Side-chain chemistry at the interface between a nanobody and a Meloidogyne CUB domain

A protein surface that mixes glutamates with exposed hydrophobic side chains poses a chemical dilemma. A binder gains by covering the nonpolar groups, but it pays for every carboxylate or backbone amide that it strips of water and leaves without a partner. The site considered here, a set of strands and adjoining loops on a CUB domain-containing protein from the root-knot nematode Meloidogyne, is such a surface, and the binder is a nanobody of 113 residues. All structures and binding outcomes described here come from computation, and none has been measured.

Target sequence: MEGEGKNPLYAECPGEPNILLTPDTPEMEEIRWFNASKFTCYWRIQAPADHYIGVNLTKMEGFKCEQSCYSFVEIKYGNMANSGPRFCCDLPTETLYTEVVGHEVIIITHGYKPGNYSVNLSYSITK

Starting nanobody sequence: DVQLQASGGGSVQAGGSLRLSCVASQNIPDNYQVGWYRQVPGSQRERVALIGGGVTLYAGSVEGRFTISRDNAKNSIYLQMNNLKPEDSAVYYCRAIYRGQYWGQGTQVTVSS

Folding the sequences together gives this model.
Amino acid sequence: MEGEGKNPLYAECPGEPNILLTPDTPEMEEIRWFNASKFTCYWRIQAPADHYIGVNLTKMEGFKCEQSCYSFVEIKYGNMANSGPRFCCDLPTETLYTEVVGHEVIIITHGYKPGNYSVNLSYSITK
Amino acid sequence: DVQLQASGGGSVQAGGSLRLSCVASQNIPDNYQVGWYRQVPGSQRERVALIGGGVTLYAGSVEGRFTISRDNAKNSIYLQMNNLKPEDSAVYYCRAIYRGQYWGQGTQVTVSS
């Protein structure tokens, strides 16, 4: 029996793992829910080579402020070799934009404890 | 690409009911978000109801009156609208996020006083 390989949330991480925004659909909003004892889910936001991507994390539930962000939302919008900022207490105060056109964003959600987690996100592209 | 076909709109008196249907061209697994939005001319589309991953969400203005459901055997998403009000008049669109964002063409709902 494969324990971690059969985690229901990992096999059923909600939503589309690869989101492509285009000038015809330049904006999108979504809500993702995570209901498991422990999870790590990630997905990519992509845009045309001549566009920046903006990400706005407008709501978080379940990600608690402890002495450290053990459960968190991480938004990687810069150098992919490094971690992006992590959010667990406070929402970002403004939209996070890629620094260079053609770069993608990776969003990571990690839940350390059992609970009902959700995130509300909006994405946009701009020249 | 997913094609979505919305239907079930029509004209109804206030207090009446309608059931909207949206048929997808392919199966969308239950853990992917699907839902209903509506738009009044001159306004942006607003979220009405979402379903995915065993969770549902409703706009406050419709909670208790509308029920979203899905039947994967028929590749269908439904919106049962009860106790309709004139404020519910709009074009209703289904949306899926599955290998992209896809919208149905919309179905008109008109609620008269």

Numbering runs sequentially along each chain and follows no antibody scheme. Every substitution is in the binder, and each candidate is made from and compared with the reference, the best design up to that point.

Tyr32Gly, in CDR1, scores below the starting design. Neither sequence can be placed reliably on the target, so no contact explains the cost of removing the aromatic ring.

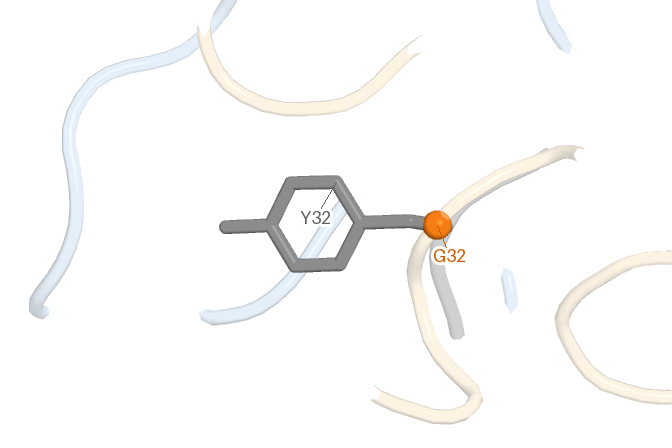
Tyr32Gly, with the old binder laid onto the new pose and no target residue near enough to draw; close-ups show the old side chain in gray, the new one in orange and target residues in blue. Here and below, any dashes link polar atoms that lie close in one sampled model; the discussion ignores those that don't recur across predictions.

Gln101Trp, in CDR3, is predicted to weaken binding. A bulky indole replaces a polar amide, but the binding mode remains uncertain and offers no explanation. The starting design stays the reference.

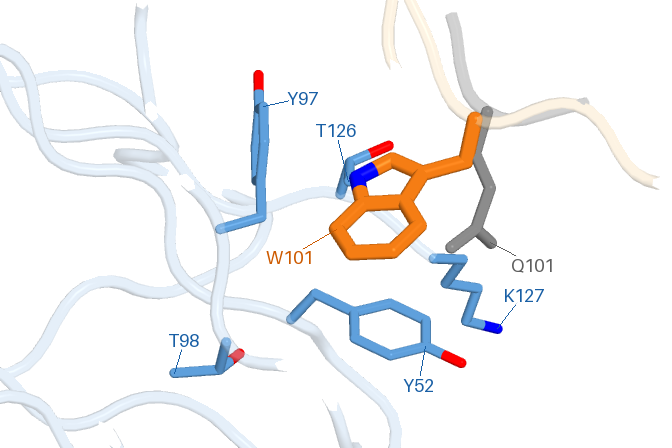
Gln101Trp, with the old binder laid onto the new pose, beside target Tyr52, Tyr97, Thr98, Thr126 and Lys127.

Tyr98Leu, also in CDR3, is expected to enhance affinity greatly and becomes the reference. The complex now has a well-defined geometry, in which Leu98 only grazes target Glu16, Asn18 and Ile19. Such light contact suggests that the smaller aliphatic side chain helps by letting the surrounding loops settle against the target.

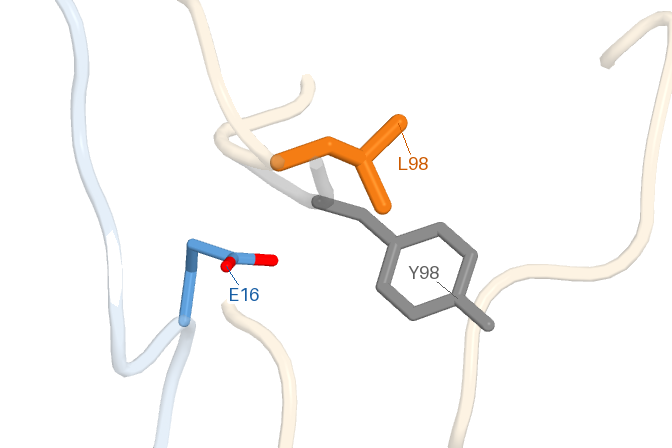
Tyr98Leu beside target Glu16.

Tyr32Lys with Arg95Trp is predicted to be severely damaging. In the reference, Tyr32 rests against target Gly15 and Glu16 and hydrogen-bonds to the latter, while Arg95 in CDR3 engages target Glu29 through a salt bridge and a hydrogen bond to its backbone. The candidate has no dependable placement. Losing either set of interactions could be responsible.

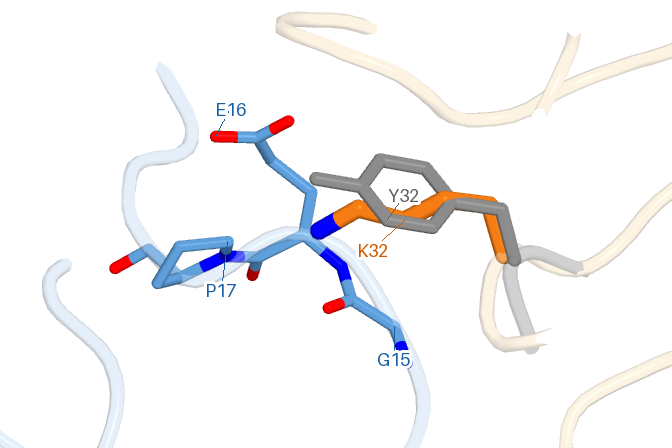
Tyr32Lys, laid onto the earlier design's pose, with target Gly15, Glu16 and Pro17.

Val55Asp, in CDR2, scores far below the reference. Valine lies against target Trp33, and with aspartate the binding mode becomes uncertain. A carboxylate may be costly to desolvate beside the indole, although that inference applies only to this sequence background.

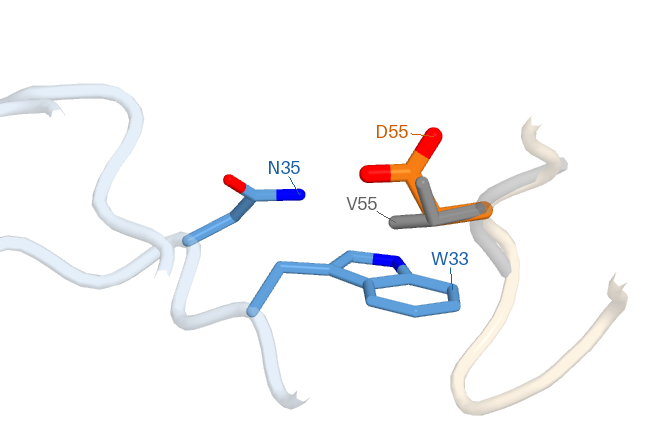
Val55Asp, laid onto the earlier design's pose, with target Trp33 and Asn35.

Tyr32Ser with Gly52Ile is predicted to be tolerated, with no clear gain, and is not carried forward. Serine keeps only a faint contact with target Glu16, whereas Ile52 in CDR2 fits against target Pro14 and Trp33, where glycine merely skimmed the indole. Binder Asn31 loses its hydrogen bond to the target Cys13 backbone, and binder Arg47 its salt bridge to target Glu29. The new packing may offset these losses.

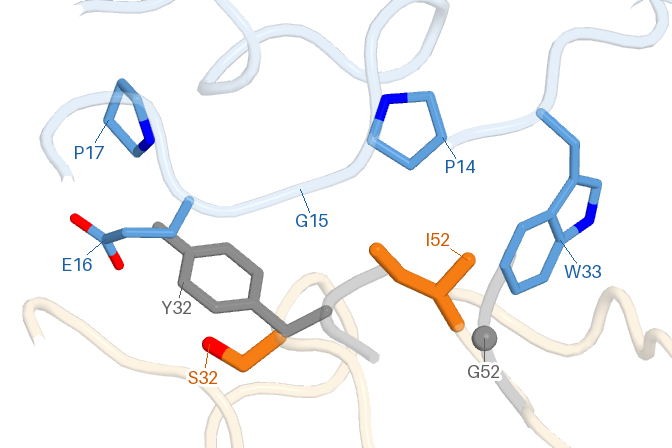
Tyr32Ser and Gly52Ile with target Pro14, Gly15, Glu16, Pro17 and Trp33.

Val55Asp with Gly100Arg is predicted to strengthen binding, and both substitutions enter the reference. Asp55 retains the contact with target Trp33 and adds a hydrogen bond to target Asn35. In CDR3, Arg100 brushes target Leu20 and Thr22, where glycine brushed Leu20 and Met28. Since Val55Asp alone is damaging, Arg100 makes the difference in this pairing, yet its sparse contacts do not show how. One possibility is that it balances the added negative charge near an acidic target.

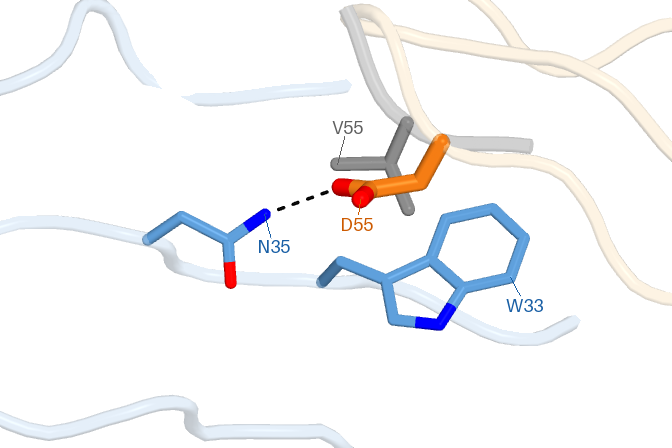
Val55Asp with target Trp33 and Asn35.

Asn31Asp with Tyr32Phe, both in CDR1, is expected to reduce affinity. Asp31 keeps the main-chain hydrogen bond with target Gly15 but trades the bond to the target Cys13 backbone for a salt bridge with target Lys6. Phe32 preserves the ring packing but has no hydroxyl to offer target Glu16. The lost hydrogen bonds appear to outweigh both the salt bridge and new packing of binder Tyr37 against target Glu29, though neither substitution can be singled out.

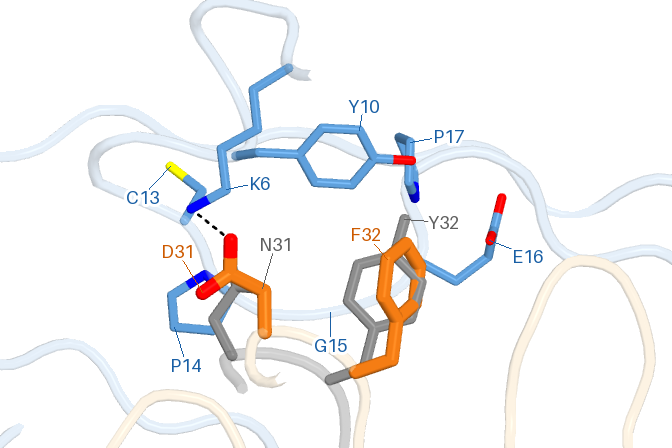
Asn31Asp and Tyr32Phe with target Lys6, Tyr10 and Cys13 through Pro17.

Tyr32Val with Leu98Trp scores below the reference. Neither new side chain holds a stable contact, so the interactions of both positions around target Glu16 disappear. Binder Arg47 also loses its salt bridge, binder Leu57 its packing against target Trp33, and binder Arg99 its hydrogen bond to the target Asn18 backbone. A poor local fit seems to loosen distant parts of the interface.

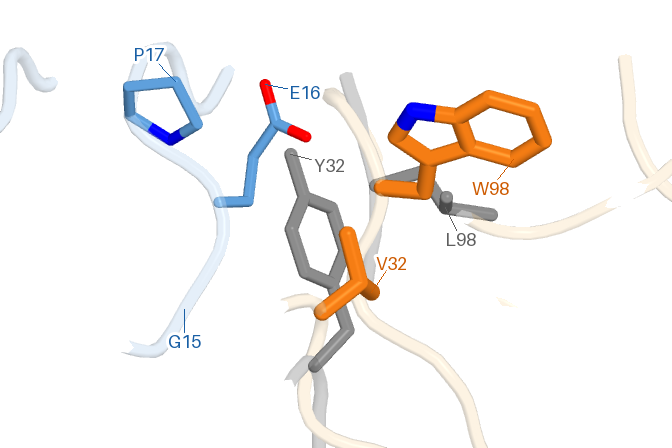
Tyr32Val and Leu98Trp with target Gly15, Glu16 and Pro17.

Tyr32Ser with Leu98Tyr is predicted to be damaging. Both new residues reach target Glu16 only marginally, and although binder Arg99 gains a backbone hydrogen bond to that glutamate, the binder's Arg47 salt bridge is lost. The result agrees with the earlier preference for leucine at position 98, but removing the Tyr32 ring may also contribute.

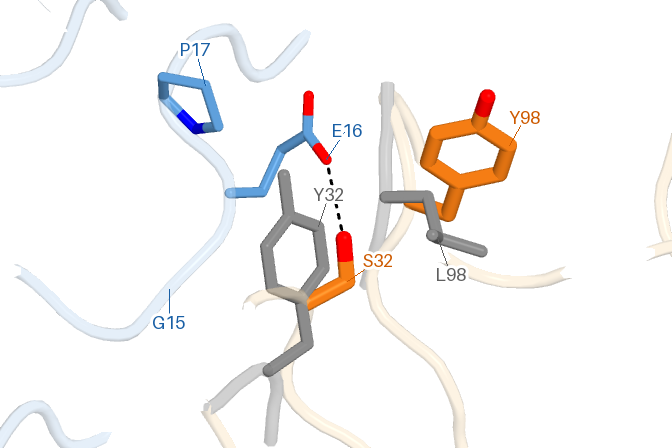
Tyr32Ser and Leu98Tyr with target Gly15, Glu16 and Pro17.

Tyr32Met alone is expected to reduce affinity sharply. Methionine still lies against target Glu16 but gives up the hydrogen bond to it and the packing against target Gly15. Bonds from binder Asn31 and Arg99 to the target backbone at Cys13 and Asn18 also disappear. A flexible thioether is apparently a poor replacement for a flat ring carrying a hydrogen-bond donor.

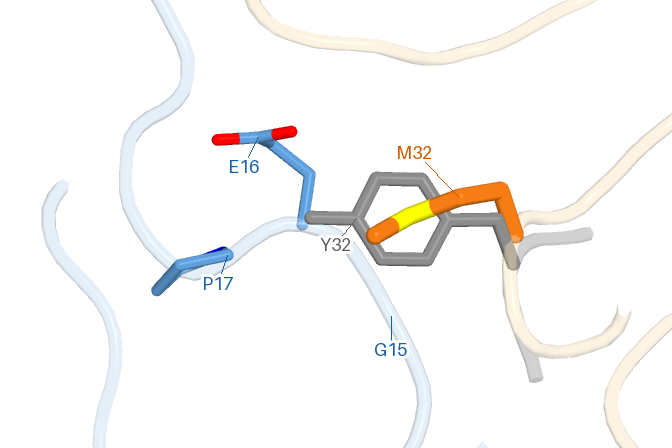
Tyr32Met with target Gly15, Glu16 and Pro17.

Leu57Ile with Leu98Ile scores far below the reference. Leu57, in CDR2, covers target Ile31 and Trp33, and Leu98 sits lightly by target Glu16, Asn18 and Ile19; with their isomers, no reliable complex emerges. Hydrophobicity hardly changes, so branching next to the backbone is a plausible cause, at either position or both.

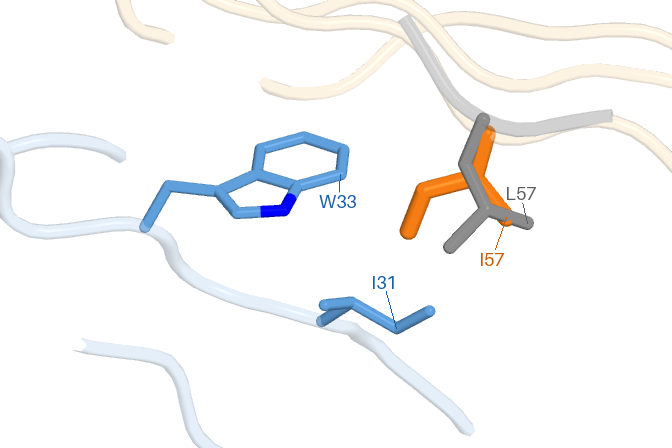
Leu57Ile, laid onto the earlier design's pose, with target Ile31 and Trp33.

Leu57Asp is predicted to be advantageous and is carried into the reference. Aspartate stays against target Ile31 but leaves target Trp33. Meanwhile, binder Gln33 and Ile97 gain packing against target Glu30, and binder Tyr37 against target Glu29. The carboxylate forms no salt bridge, so the benefit may come from a smaller side chain allowing closer seating along this strand.

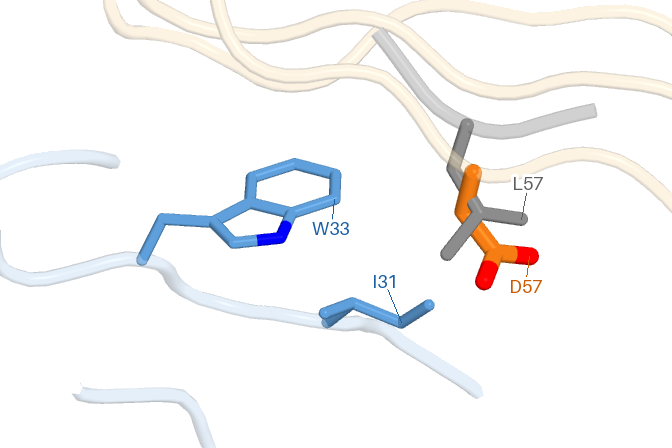
Leu57Asp with target Ile31 and Trp33.

Thr56Ala, in CDR2, scores about level with the reference and is not retained. Either residue only skims target Trp33, which suggests that the threonine hydroxyl contributes little. New packing of binder Gln33 against target Ile31 brings no evident gain.

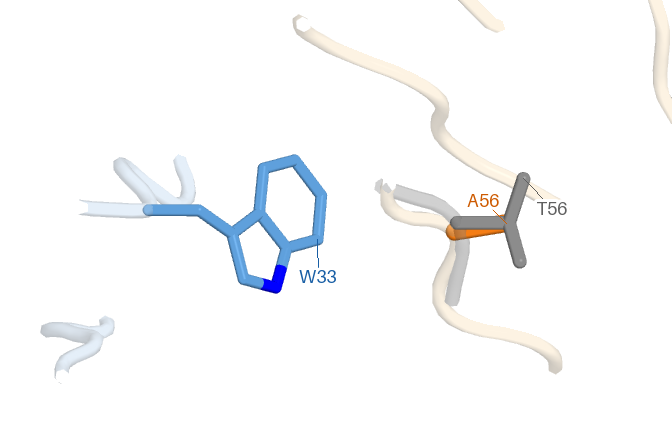
Thr56Ala beside target Trp33.

Gly54Tyr, in the same loop, leaves predicted binding essentially unchanged, and the reference stands. Neither residue makes lasting contact with the target, so the added ring presumably finds room but no partner.

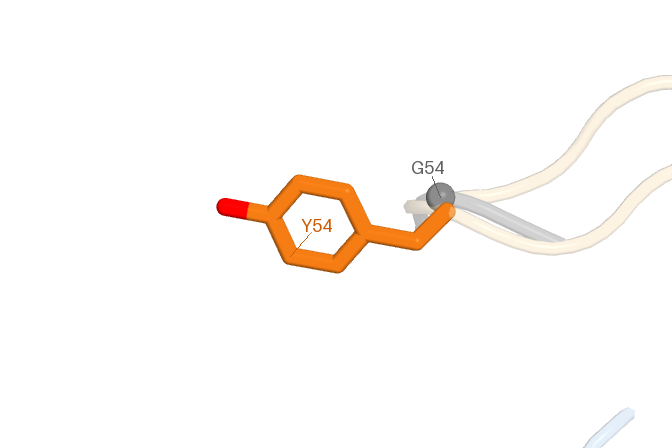
Gly54Tyr, with no target residue near enough to draw.

Asn31Tyr with Tyr32Thr is predicted to weaken binding greatly. The original pair holds the target loop from Cys13 to Glu16 through packing and hydrogen bonds, whereas neither replacement maintains any contact. The nanobody shifts position, and its Arg99 loses the bond to the target Asn18 backbone. Together, these CDR1 residues appear to help orient the whole binder.

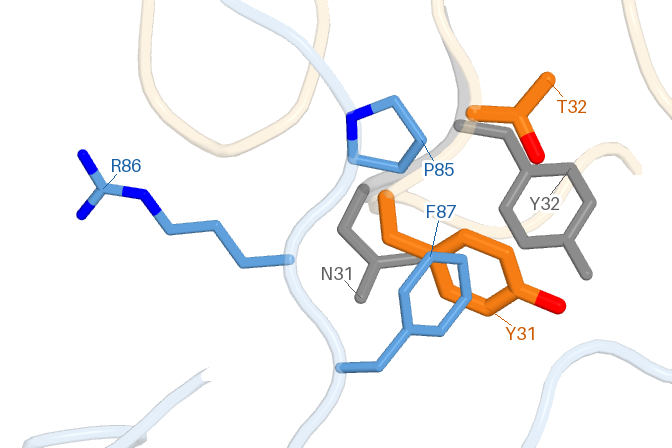
Asn31Tyr and Tyr32Thr, with the old binder laid onto the new pose, beside target Pro85, Arg86 and Phe87.

Asp57Gly is expected to cause a large loss of affinity. It removes the side chain that meets target Ile31, and the complex is no longer well defined. If a smaller residue helps here, there is a limit: glycine offers no side-chain packing and may make the backbone too flexible.

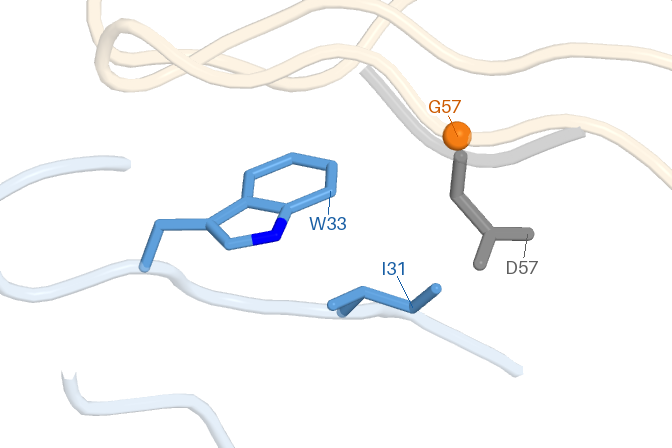
Asp57Gly, laid onto the earlier design's pose, with target Ile31 and Trp33.

Asp55Ser is predicted to be tolerated but does not displace the reference. Serine reproduces both the packing against target Trp33 and the hydrogen bond to target Asn35, although binder Asn31 loses its bond to target Cys13. A small polar group seems sufficient here, with no need for a negative charge.

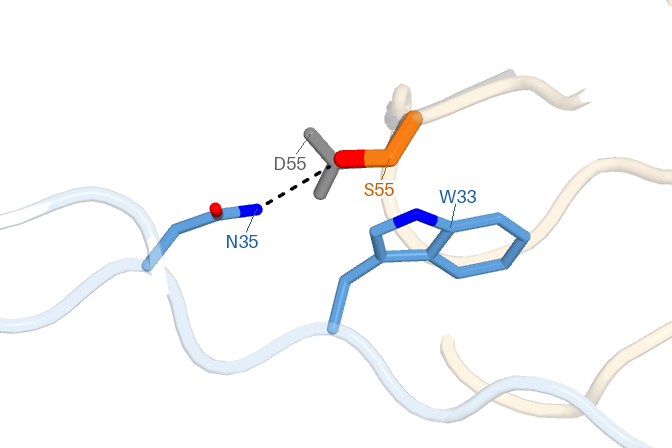
Asp55Ser with target Trp33 and Asn35.

Thr56Ile with Arg95Pro scores far below the reference. Thr56 has only a glancing contact with target Trp33, while Arg95 hydrogen-bonds to the target Glu29 backbone; the candidate cannot be positioned with confidence. Proline donates no hydrogen bond and constrains the chain, which makes it a reasonable suspect, but the effect of Ile56 is not separated from it.

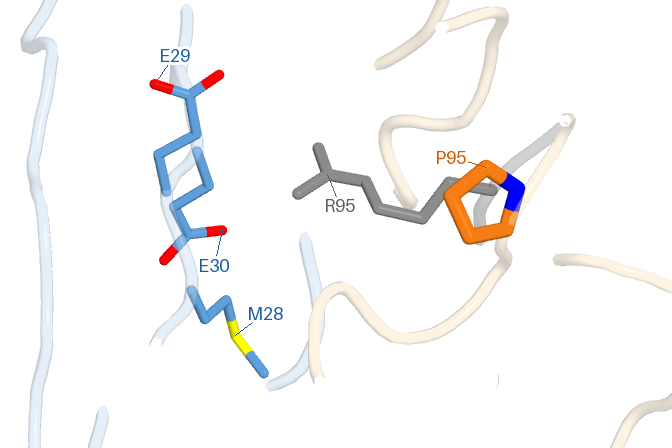
Arg95Pro, laid onto the earlier design's pose, with target Met28, Glu29 and Glu30.

The best design overall carries Val55Asp, Leu57Asp, Tyr98Leu and Gly100Arg. It is predicted to bind far more strongly than the starting nanobody, and its interface is modelled with confidence.

Final nanobody sequence: DVQLQASGGGSVQAGGSLRLSCVASQNIPDNYQVGWYRQVPGSQRERVALIGGGDTDYAGSVEGRFTISRDNAKNSIYLQMNNLKPEDSAVYYCRAILRRQYWGQGTQVTVSS

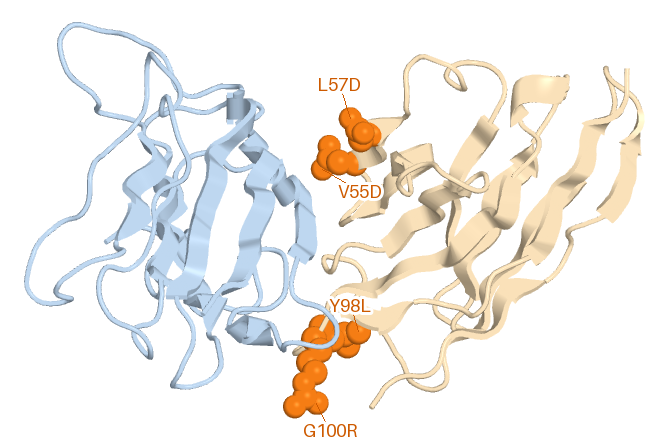
The whole final complex, with the target in pale blue, the binder in pale orange and the side chains that differ from the start as orange spheres.

The predictions favor a binder that satisfies the target's exposed backbone while covering the side chains beside it. In CDR1, this means the Asn31 amide and the Tyr32 ring and hydroxyl against the target loop from Cys13 to Glu16, with Gln33 bonding to the target Ile31 backbone. Target Glu29 is met by hydrogen-bond donors and positive charge from binder Arg95 and framework residues Tyr37 and Arg47. In CDR3, aliphatic Ile97 covers target Ile19, Met28 and Glu30, Arg99 bonds to target Asn18, Leu20 and Gln46, and Gln101 bonds to the target Glu27 backbone. Binder Leu50 adds nonpolar contact with target Ile31. Several of these positions are never varied, so their roles rest on the modelled structure alone.

Among the other binder positions varied, the predictions favor leucine at 98, aspartate at 57, and a small hydrogen-bonding residue at 55 accompanied by arginine at 100, while 54 and 56 accept the single substitutions tried. They disfavor replacing Tyr32 without compensating packing, tyrosine at 98, glycine at 57, and aspartate at 55 on its own. On the less direct evidence of paired substitutions, they also argue against replacing Asn31 or Arg95, and against tryptophan at 98 or isoleucine at both 57 and 98.